Target, a bacterial polyketide cyclase: MMWRSHYETTTDVPAETLYRVISDIENWSRWDDELEFVRMEGDVRPGARFVLKPKGGPNVSMSIESVLPPSRLVDIAYLPGAKLRTIHEFLPAGNQTTVRFTLEIWGILGFLWRKAVGEKQIAGAAAQIEALARYARSLD

Starting minibinder: DEEEEFLREVLRAFREFLEARRRGRRFYDDDDYDDITFDQLLAALEVAKRLFPGDPKARRELRRMEREVRRLLRQ

In silico complex, binder last:
Amino acid sequence: MMWRSHYETTTDVPAETLYRVISDIENWSRWDDELEFVRMEGDVRPGARFVLKPKGGPNVSMSIESVLPPSRLVDIAYLPGAKLRTIHEFLPAGNQTTVRFTLEIWGILGFLWRKAVGEKQIAGAAAQIEALARYARSLD
Amino acid sequence: DEEEEFLREVLRAFREFLEARRRGRRFYDDDDYDDITFDQLLAALEVAKRLFPGDPKARRELRRMEREVRRLLRQ
């Protein structure tokens, strides 16, 4: 059974700038303080793989499911007994950008990863998006 | 109470997984779980222990499960 939840907010950072930061996967640890490192395997494209190490946690195998510059990037985390899809969206809305962060979890141990990861990530999404926006501004 | 119910659900899921691997059966629902290794199961048990930080009964049950997984891994 699939679990899905999301968080949505607005920012004055343009969608193109946010997408440039999110698609620079190897450097996610520069703004996401919960990550120790990310290692990207080749170019950012559907099917590409990367490894992500959260602070205090094990390495996580990842893949890119789809990209639609400058508005969308979807990745999959391969967890023991479950998969976690993260959908990053940056949608222009006048002079602002709507930022939406959607998580989907499925698999036989999905209920475990929902509690251990999913709910915590949603609860921290506002802070994560603020960190993303702050970092994106610093590159201007 | 709520925490104890969640612990029962966690232990049931791990028990069911171990039974499925022992039987090699294909008549389970298609929940896409059949690629989990014993090493991945051990990693999941470490995560599960962190969900019960002040519960020594829960930690004892999870450690018992971990020992069973390690025993099977050595076979």

Every structure and binding outcome described here was predicted by computation, and none was measured.

## Variant 1: position 9

E9R was read as a probable gain in affinity over the starting design. Glu9, in the binder's first helix, had only grazed the target's Phe111, whereas Arg9 lay against it. Arginine's long side chain and flat, positively charged tip suit an aromatic ring, which plausibly explained the gain. This variant became the reference, the best design so far and the basis for further substitutions.

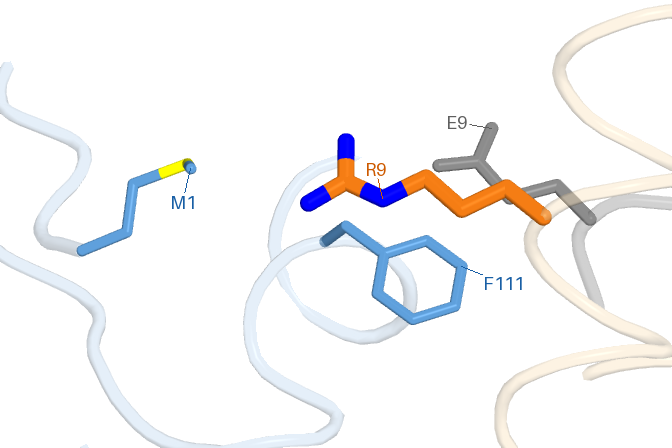
E9R near the target's Met1 and Phe111, with the old side chain in gray, the new one in orange and target residues in blue. Throughout, dashed lines are the polar contacts of just the one model drawn; the text goes by what most predictions agree on, which may be fewer bonds.

## Variant 2: position 9 and the loop

R9E+F27K+D32F weakened predicted binding, and the model could no longer place the binder reliably. In the reference, Arg9 had rested on the target's Phe111, while in the binder's loop Phe27 met the target's Ile108 and Asp32 brushed its Lys83 and Trp106. Undoing E9R probably contributed, although the loop substitutions could not be assessed separately. The reference was kept.

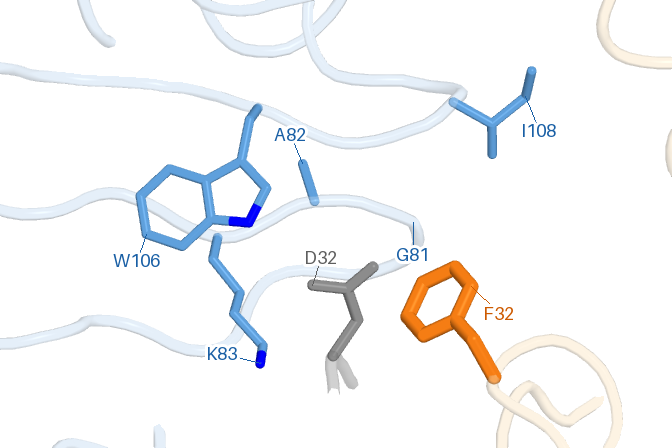
D32F, overlaid on the reference pose, near the target's Lys83, Trp106 and Ile108.

## Variant 3: position 36

According to the model, binding after I36Y fell below that of the reference. The binder's loop residue Ile36 had made a nonpolar contact with the target's Pro80, but with tyrosine no dependable complex emerged. The longer, rigid side chain may have been hard to accommodate beside this target loop. Ile36 stayed.

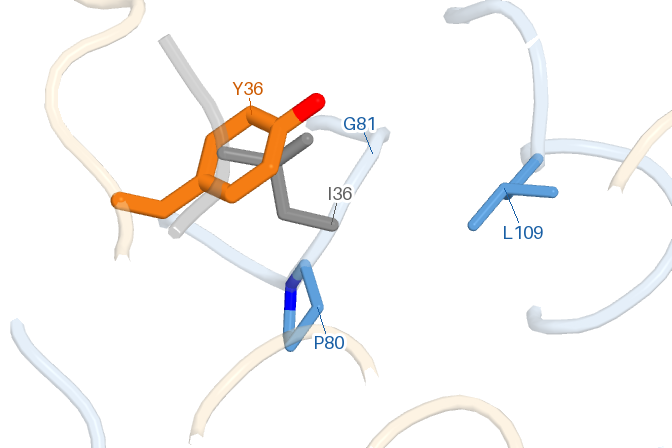
I36Y, overlaid on the reference pose, near the target's Pro80, Gly81 and Leu109.

## Variant 4: positions 10, 28 and 36

The verdict on V10A+Y28P+I36V was a probable large loss of affinity, and it was set aside. The binder's Val10 had touched the target's Phe111 and its Ile36 had touched Pro80, while its Tyr28 had no lasting contact. The variant shortened two nonpolar side chains and constrained the loop with proline. Its placement was uncertain, and no single substitution could be blamed.

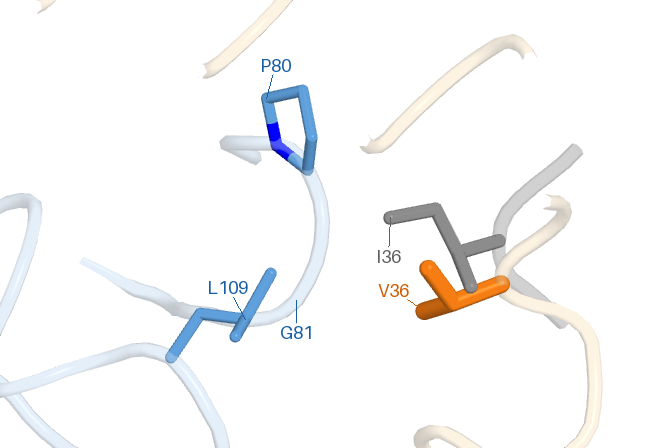
I36V near the target's Pro80, Gly81 and Leu109.

## Variant 5: position 27

F27S left predicted binding essentially unchanged. The binder's Phe27 had leaned on the target's Ile108, whereas the small, polar serine made no persistent contact. That an aromatic ring could be removed so cheaply suggested that this loop contact contributed little. With nothing gained, the reference kept Phe27.

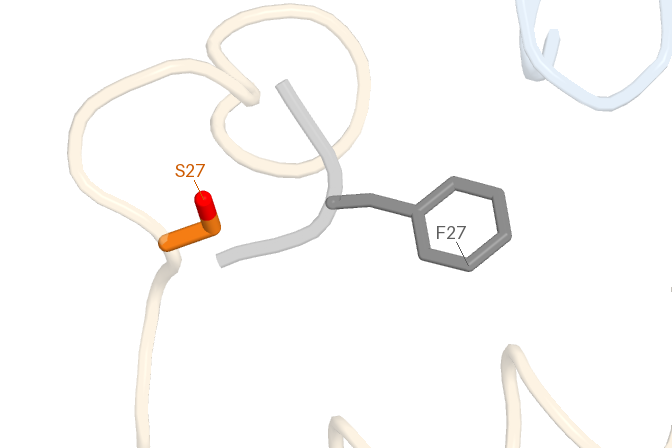
F27S, with the reference binder overlaid on the new pose and no target residue close enough to be drawn.

## Variant 6: position 9

In the model, R9Y moved binding sharply downward. The binder's Arg9 had lain against the target's Phe111, and although tyrosine might in principle stack on that ring, the variant had no reliable bound position. Tyrosine lacks arginine's flexibility and charge, and either might have mattered. Arg9 was retained.

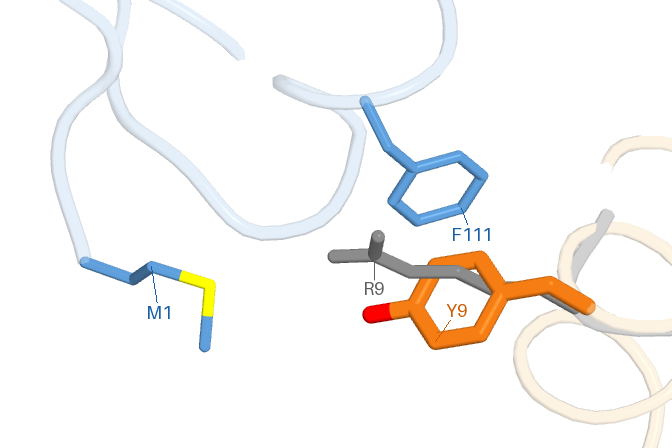
R9Y near the target's Met1 and Phe111.

## Variant 7: position 44

A44I was judged likely to cost a great deal of affinity. Ala44, in the binder's second helix, had lightly touched the target's Pro80, Leu109, Leu112 and Trp113. With isoleucine, the model settled on no clear complex. Those light contacts may have marked a closely enclosed space with no room for a branched side chain. Ala44 remained.

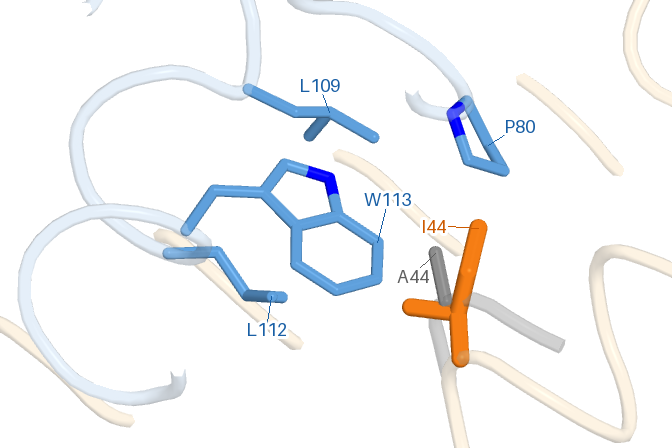
A44I near the target's Pro80, Leu109, Leu112 and Trp113.

## Variant 8: position 9

R9W greatly weakened modelled binding and was discarded. The contact between the binder's Arg9 and the target's Phe111 gave way to an ill-defined complex, as it had with tyrosine. Flexible, charged glutamate and arginine had both been accommodated here, so the position appeared to suit bulky, rigid rings poorly, despite its aromatic neighbour.

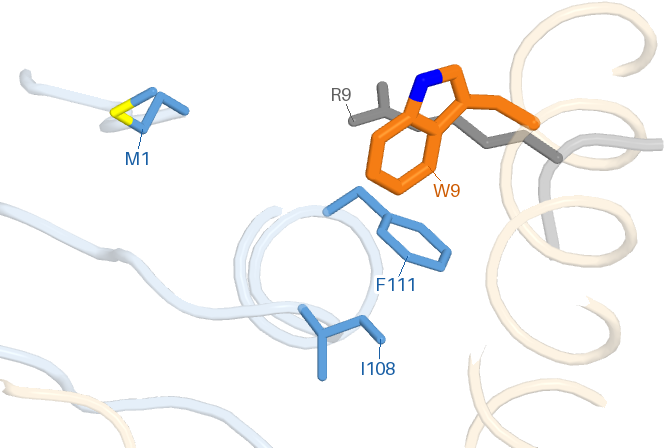
R9W near the target's Met1, Ile108 and Phe111.

## Variant 9: positions 9, 32 and 51

Computed binding after R9E+D32E+L51M dropped far below the reference, which stood. The variant gave up the arginine beside the target's Phe111 and lengthened the acidic side chain near its Lys83 and Trp106. It also replaced Leu51, which had rested on the target's Lys115 and Ala116 from the binder's second helix. The last two substitutions were chemically mild, but without a trustworthy pose their shares of the loss were unknown.

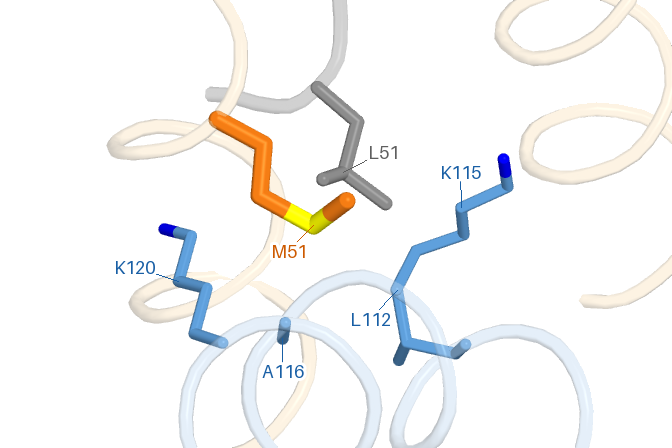
L51M near the target's Leu112, Lys115, Ala116 and Lys120.

## Variant 10: position 10 and the loop

V10Q+F27N+D32L came out as a probable steep loss in affinity, with no well-defined complex. Polar amides replaced the binder's Val10 and Phe27, which had met the target's Phe111 and Ile108, and leucine removed the negative charge near the target's Lys83. Since Phe27 had already proved dispensable, positions 10 and 32 were the likelier causes, though neither was isolated. Nothing was carried forward.

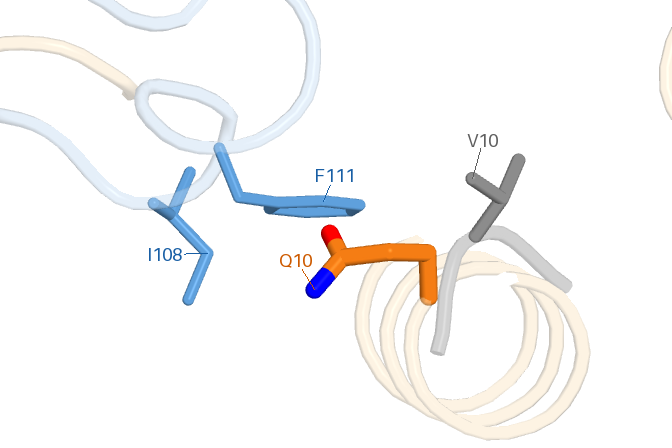
V10Q, overlaid on the reference pose, near the target's Ile108 and Phe111.

## Variant 11: positions 6, 13 and 51

F6N+A13D+L51M was predicted to weaken binding severely and was not adopted. The binder's Phe6 had covered the target's Phe111 and Lys115, its Ala13 had also met Phe111, and its Leu51 had touched Lys115 and Ala116. The variant could not be positioned with confidence. Setting an amide and a carboxylate against a hydrophobic ring was plausibly costly, since both favor water, but L51M may have contributed too.

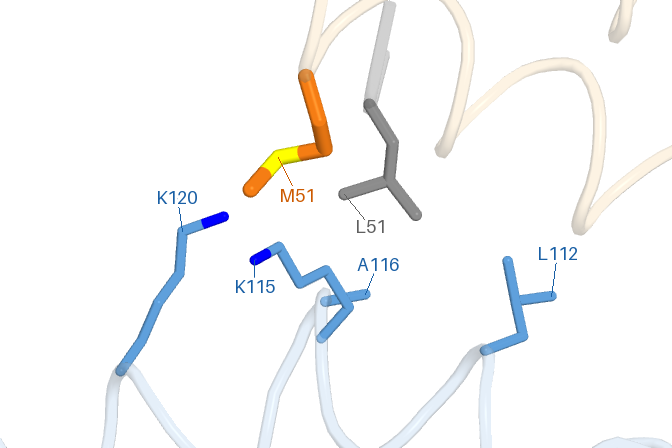
L51M, overlaid on the reference pose, near the target's Leu112, Lys115, Ala116 and Lys120.

## Variant 12: positions 9, 33 and 47

By the model's account, R9Y+Y33F+V47L sent binding far downward, and the reference was unchanged. In that reference, the binder's Arg9 met the target's Phe111, its Val47 met Trp113, and its Tyr33 had no consistent partner. R9Y alone had already produced a large predicted loss and a similarly unresolved complex, so little could be learned about the other two substitutions.

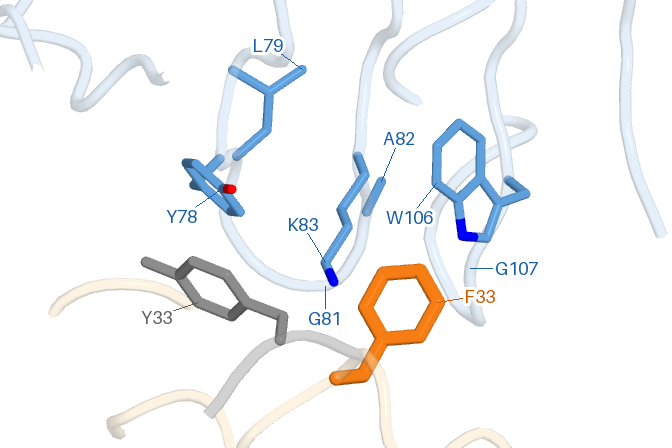
Y33F near the target's Tyr78, Leu79, Lys83 and Trp106.

## Variant 13: position 13

A13T was assessed as a probable gain in affinity. Like alanine before it, Thr13 in the binder's first helix sat against the target's Phe111, and the binder's Ile36 gained a contact with the target's Gly81. Threonine adds modest bulk without charge, and may have fitted the surface more closely or slightly reseated the binder. This variant became the reference.

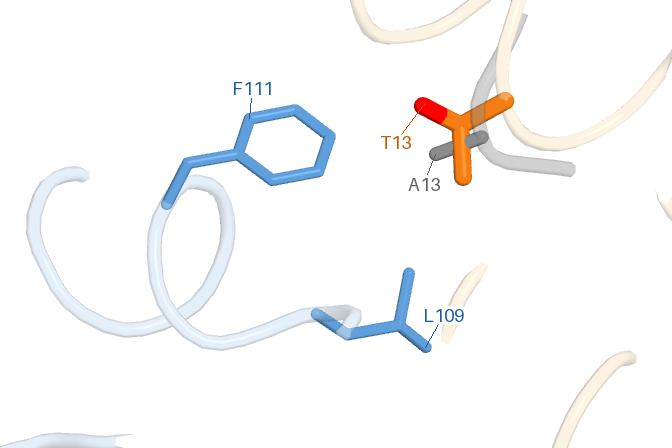
A13T near the target's Leu109 and Phe111.

## Variant 14: positions 17, 36 and 65

F17I+I36V+M65L strengthened predicted binding, and all three substitutions were carried forward. Phe17, in the first helix, had made no stable contact, but Ile17 nestled against the target's Ile108 and Leu109. Ile36 had pressed on the target's Gly81, whereas Val36 only skimmed Gly81 and Ile108. Position 65, in the third helix, engaged the target neither before nor after. The new aliphatic contacts at position 17 offered a plausible explanation, although F17I was not tested alone.

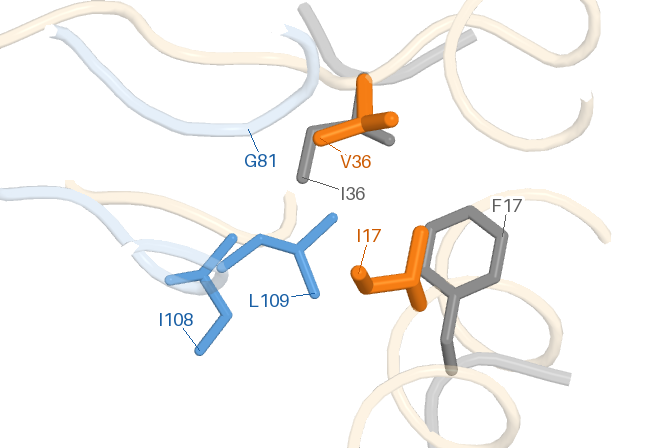
I36V and F17I near the target's Gly81, Ile108 and Leu109.

## Variant 15: the loop and position 50

Modelled binding after F27S+Y28P+R50E moved neither up nor down appreciably, so the reference was retained. The binder's Phe27 again lost its contact with the target's Ile108, and position 28 had no regular partner either way. Arg50, in the second helix, had hydrogen-bonded to the backbone of the target's Gly56 in the starting design but by now scarcely reached it, and Glu50 held no contact. All three positions appeared peripheral.

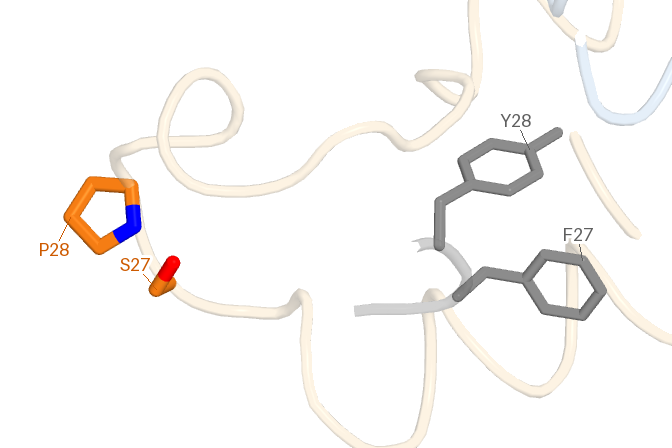
F27S and Y28P, with the reference binder overlaid on the new pose and no target residue close enough to be drawn.

## Variant 16: position 6

F6Y probably made no real difference to predicted affinity. The binder's Phe6 had lain across the target's Phe111, Leu112 and Lys115. Tyr6 stayed against Phe111 and Lys115 and formed a hydrogen bond to the Phe111 backbone, but lost Leu112. The polar gain may have been offset by the nonpolar loss and the cost of taking a hydroxyl out of water. Phe6 was kept.

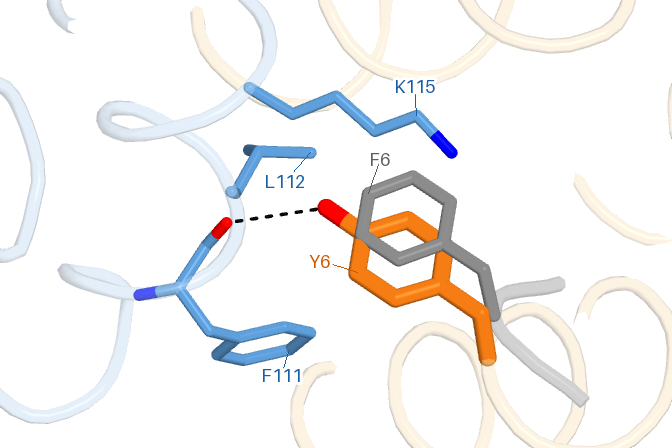
F6Y near the target's Phe111, Leu112 and Lys115.

## Variant 17: positions 10, 17 and 44

V10L+I17M+A44Q greatly weakened computed binding, leaving no credible pose, and was dropped. In the reference, the binder's Val10 met the target's Phe111, Ile17 met Ile108 and Leu109, and Ala44 lay just within reach of Pro80, Leu109 and Leu112. Each replacement was longer than the original. Crowding at position 44 would have been consistent with A44I, but the other substitutions could have shared responsibility.

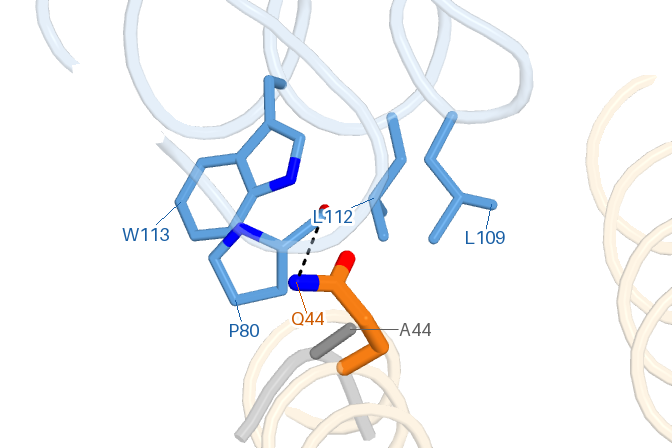
A44Q near the target's Pro80, Leu109, Leu112 and Trp113.

## Variant 18: position 10 and the third helix

According to the model, binding after V10A+K57E+E61R moved upward, and all three substitutions were kept. Ala10 preserved valine's contact with the target's Phe111, while positions 57 and 61 had no sustained target contact before or after. Elsewhere, the binder's Asp32 closed in on the target's Lys83, and its Val47 gained Leu112. The smaller side chain may have allowed closer seating, though an indirect effect of the charge reversals was also possible.

V10A, Y28P and I36V had now each been tolerated in a later design. Their large predicted loss in variant 4 therefore seemed to depend on their combination or on the surrounding sequence.

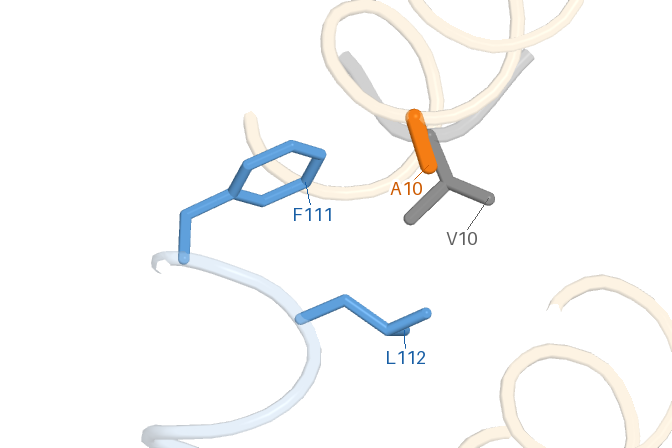
V10A near the target's Phe111 and Leu112.

## The resulting design

Variant 18 was the best overall, with a confidently modelled interface and far better predicted binding than the start. It carried E9R+V10A+A13T+F17I+I36V+K57E+E61R+M65L.

Final sequence: DEEEEFLRRALRTFREILEARRRGRRFYDDDDYDDVTFDQLLAALEVAKRLFPGDPEARRRLRRLEREVRRLLRQ

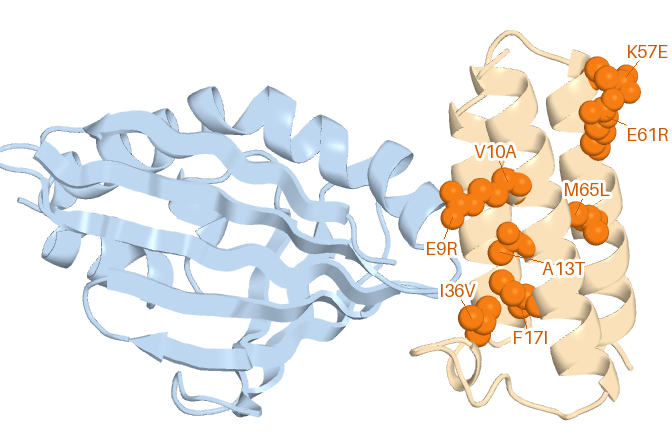
The final complex, with the target in pale blue, the binder in pale orange and side chains that differ from the start as orange spheres.

## What the target asked of a binder

The predictions favored close coverage of the target's largely hydrophobic stretch from Ile108 to Ala116. The binder's first helix surrounded Phe111 with an aromatic ring at position 6, arginine at 9, a small nonpolar residue at 10 and threonine at 13. Thr13 and Ile17 also covered the target's Ile108 and Leu109, and Phe14 met Leu109 and Leu112.

On the second helix, the predictions favored keeping alanine at 44. Aliphatic Val47 lay against the target's Leu112 and Trp113, Leu51 against Lys115 and Ala116, and Gln40 against Pro80. In the binder's loop, Tyr33 touched the target's Ile108 and Asp32 formed a salt bridge with Lys83. None of these five was varied alone, whereas positions 27, 28 and 50 tolerated very different side chains.

The clearest substitutions to avoid were tyrosine or tryptophan at 9, tyrosine at 36 and isoleucine at 44. Evidence from combined substitutions also argued, less firmly, against longer side chains at 10, glutamine at 44, asparagine at 6 and aspartate at 13. Overall, the predictions favored compact side chains that fitted the hydrophobic surface over added bulk.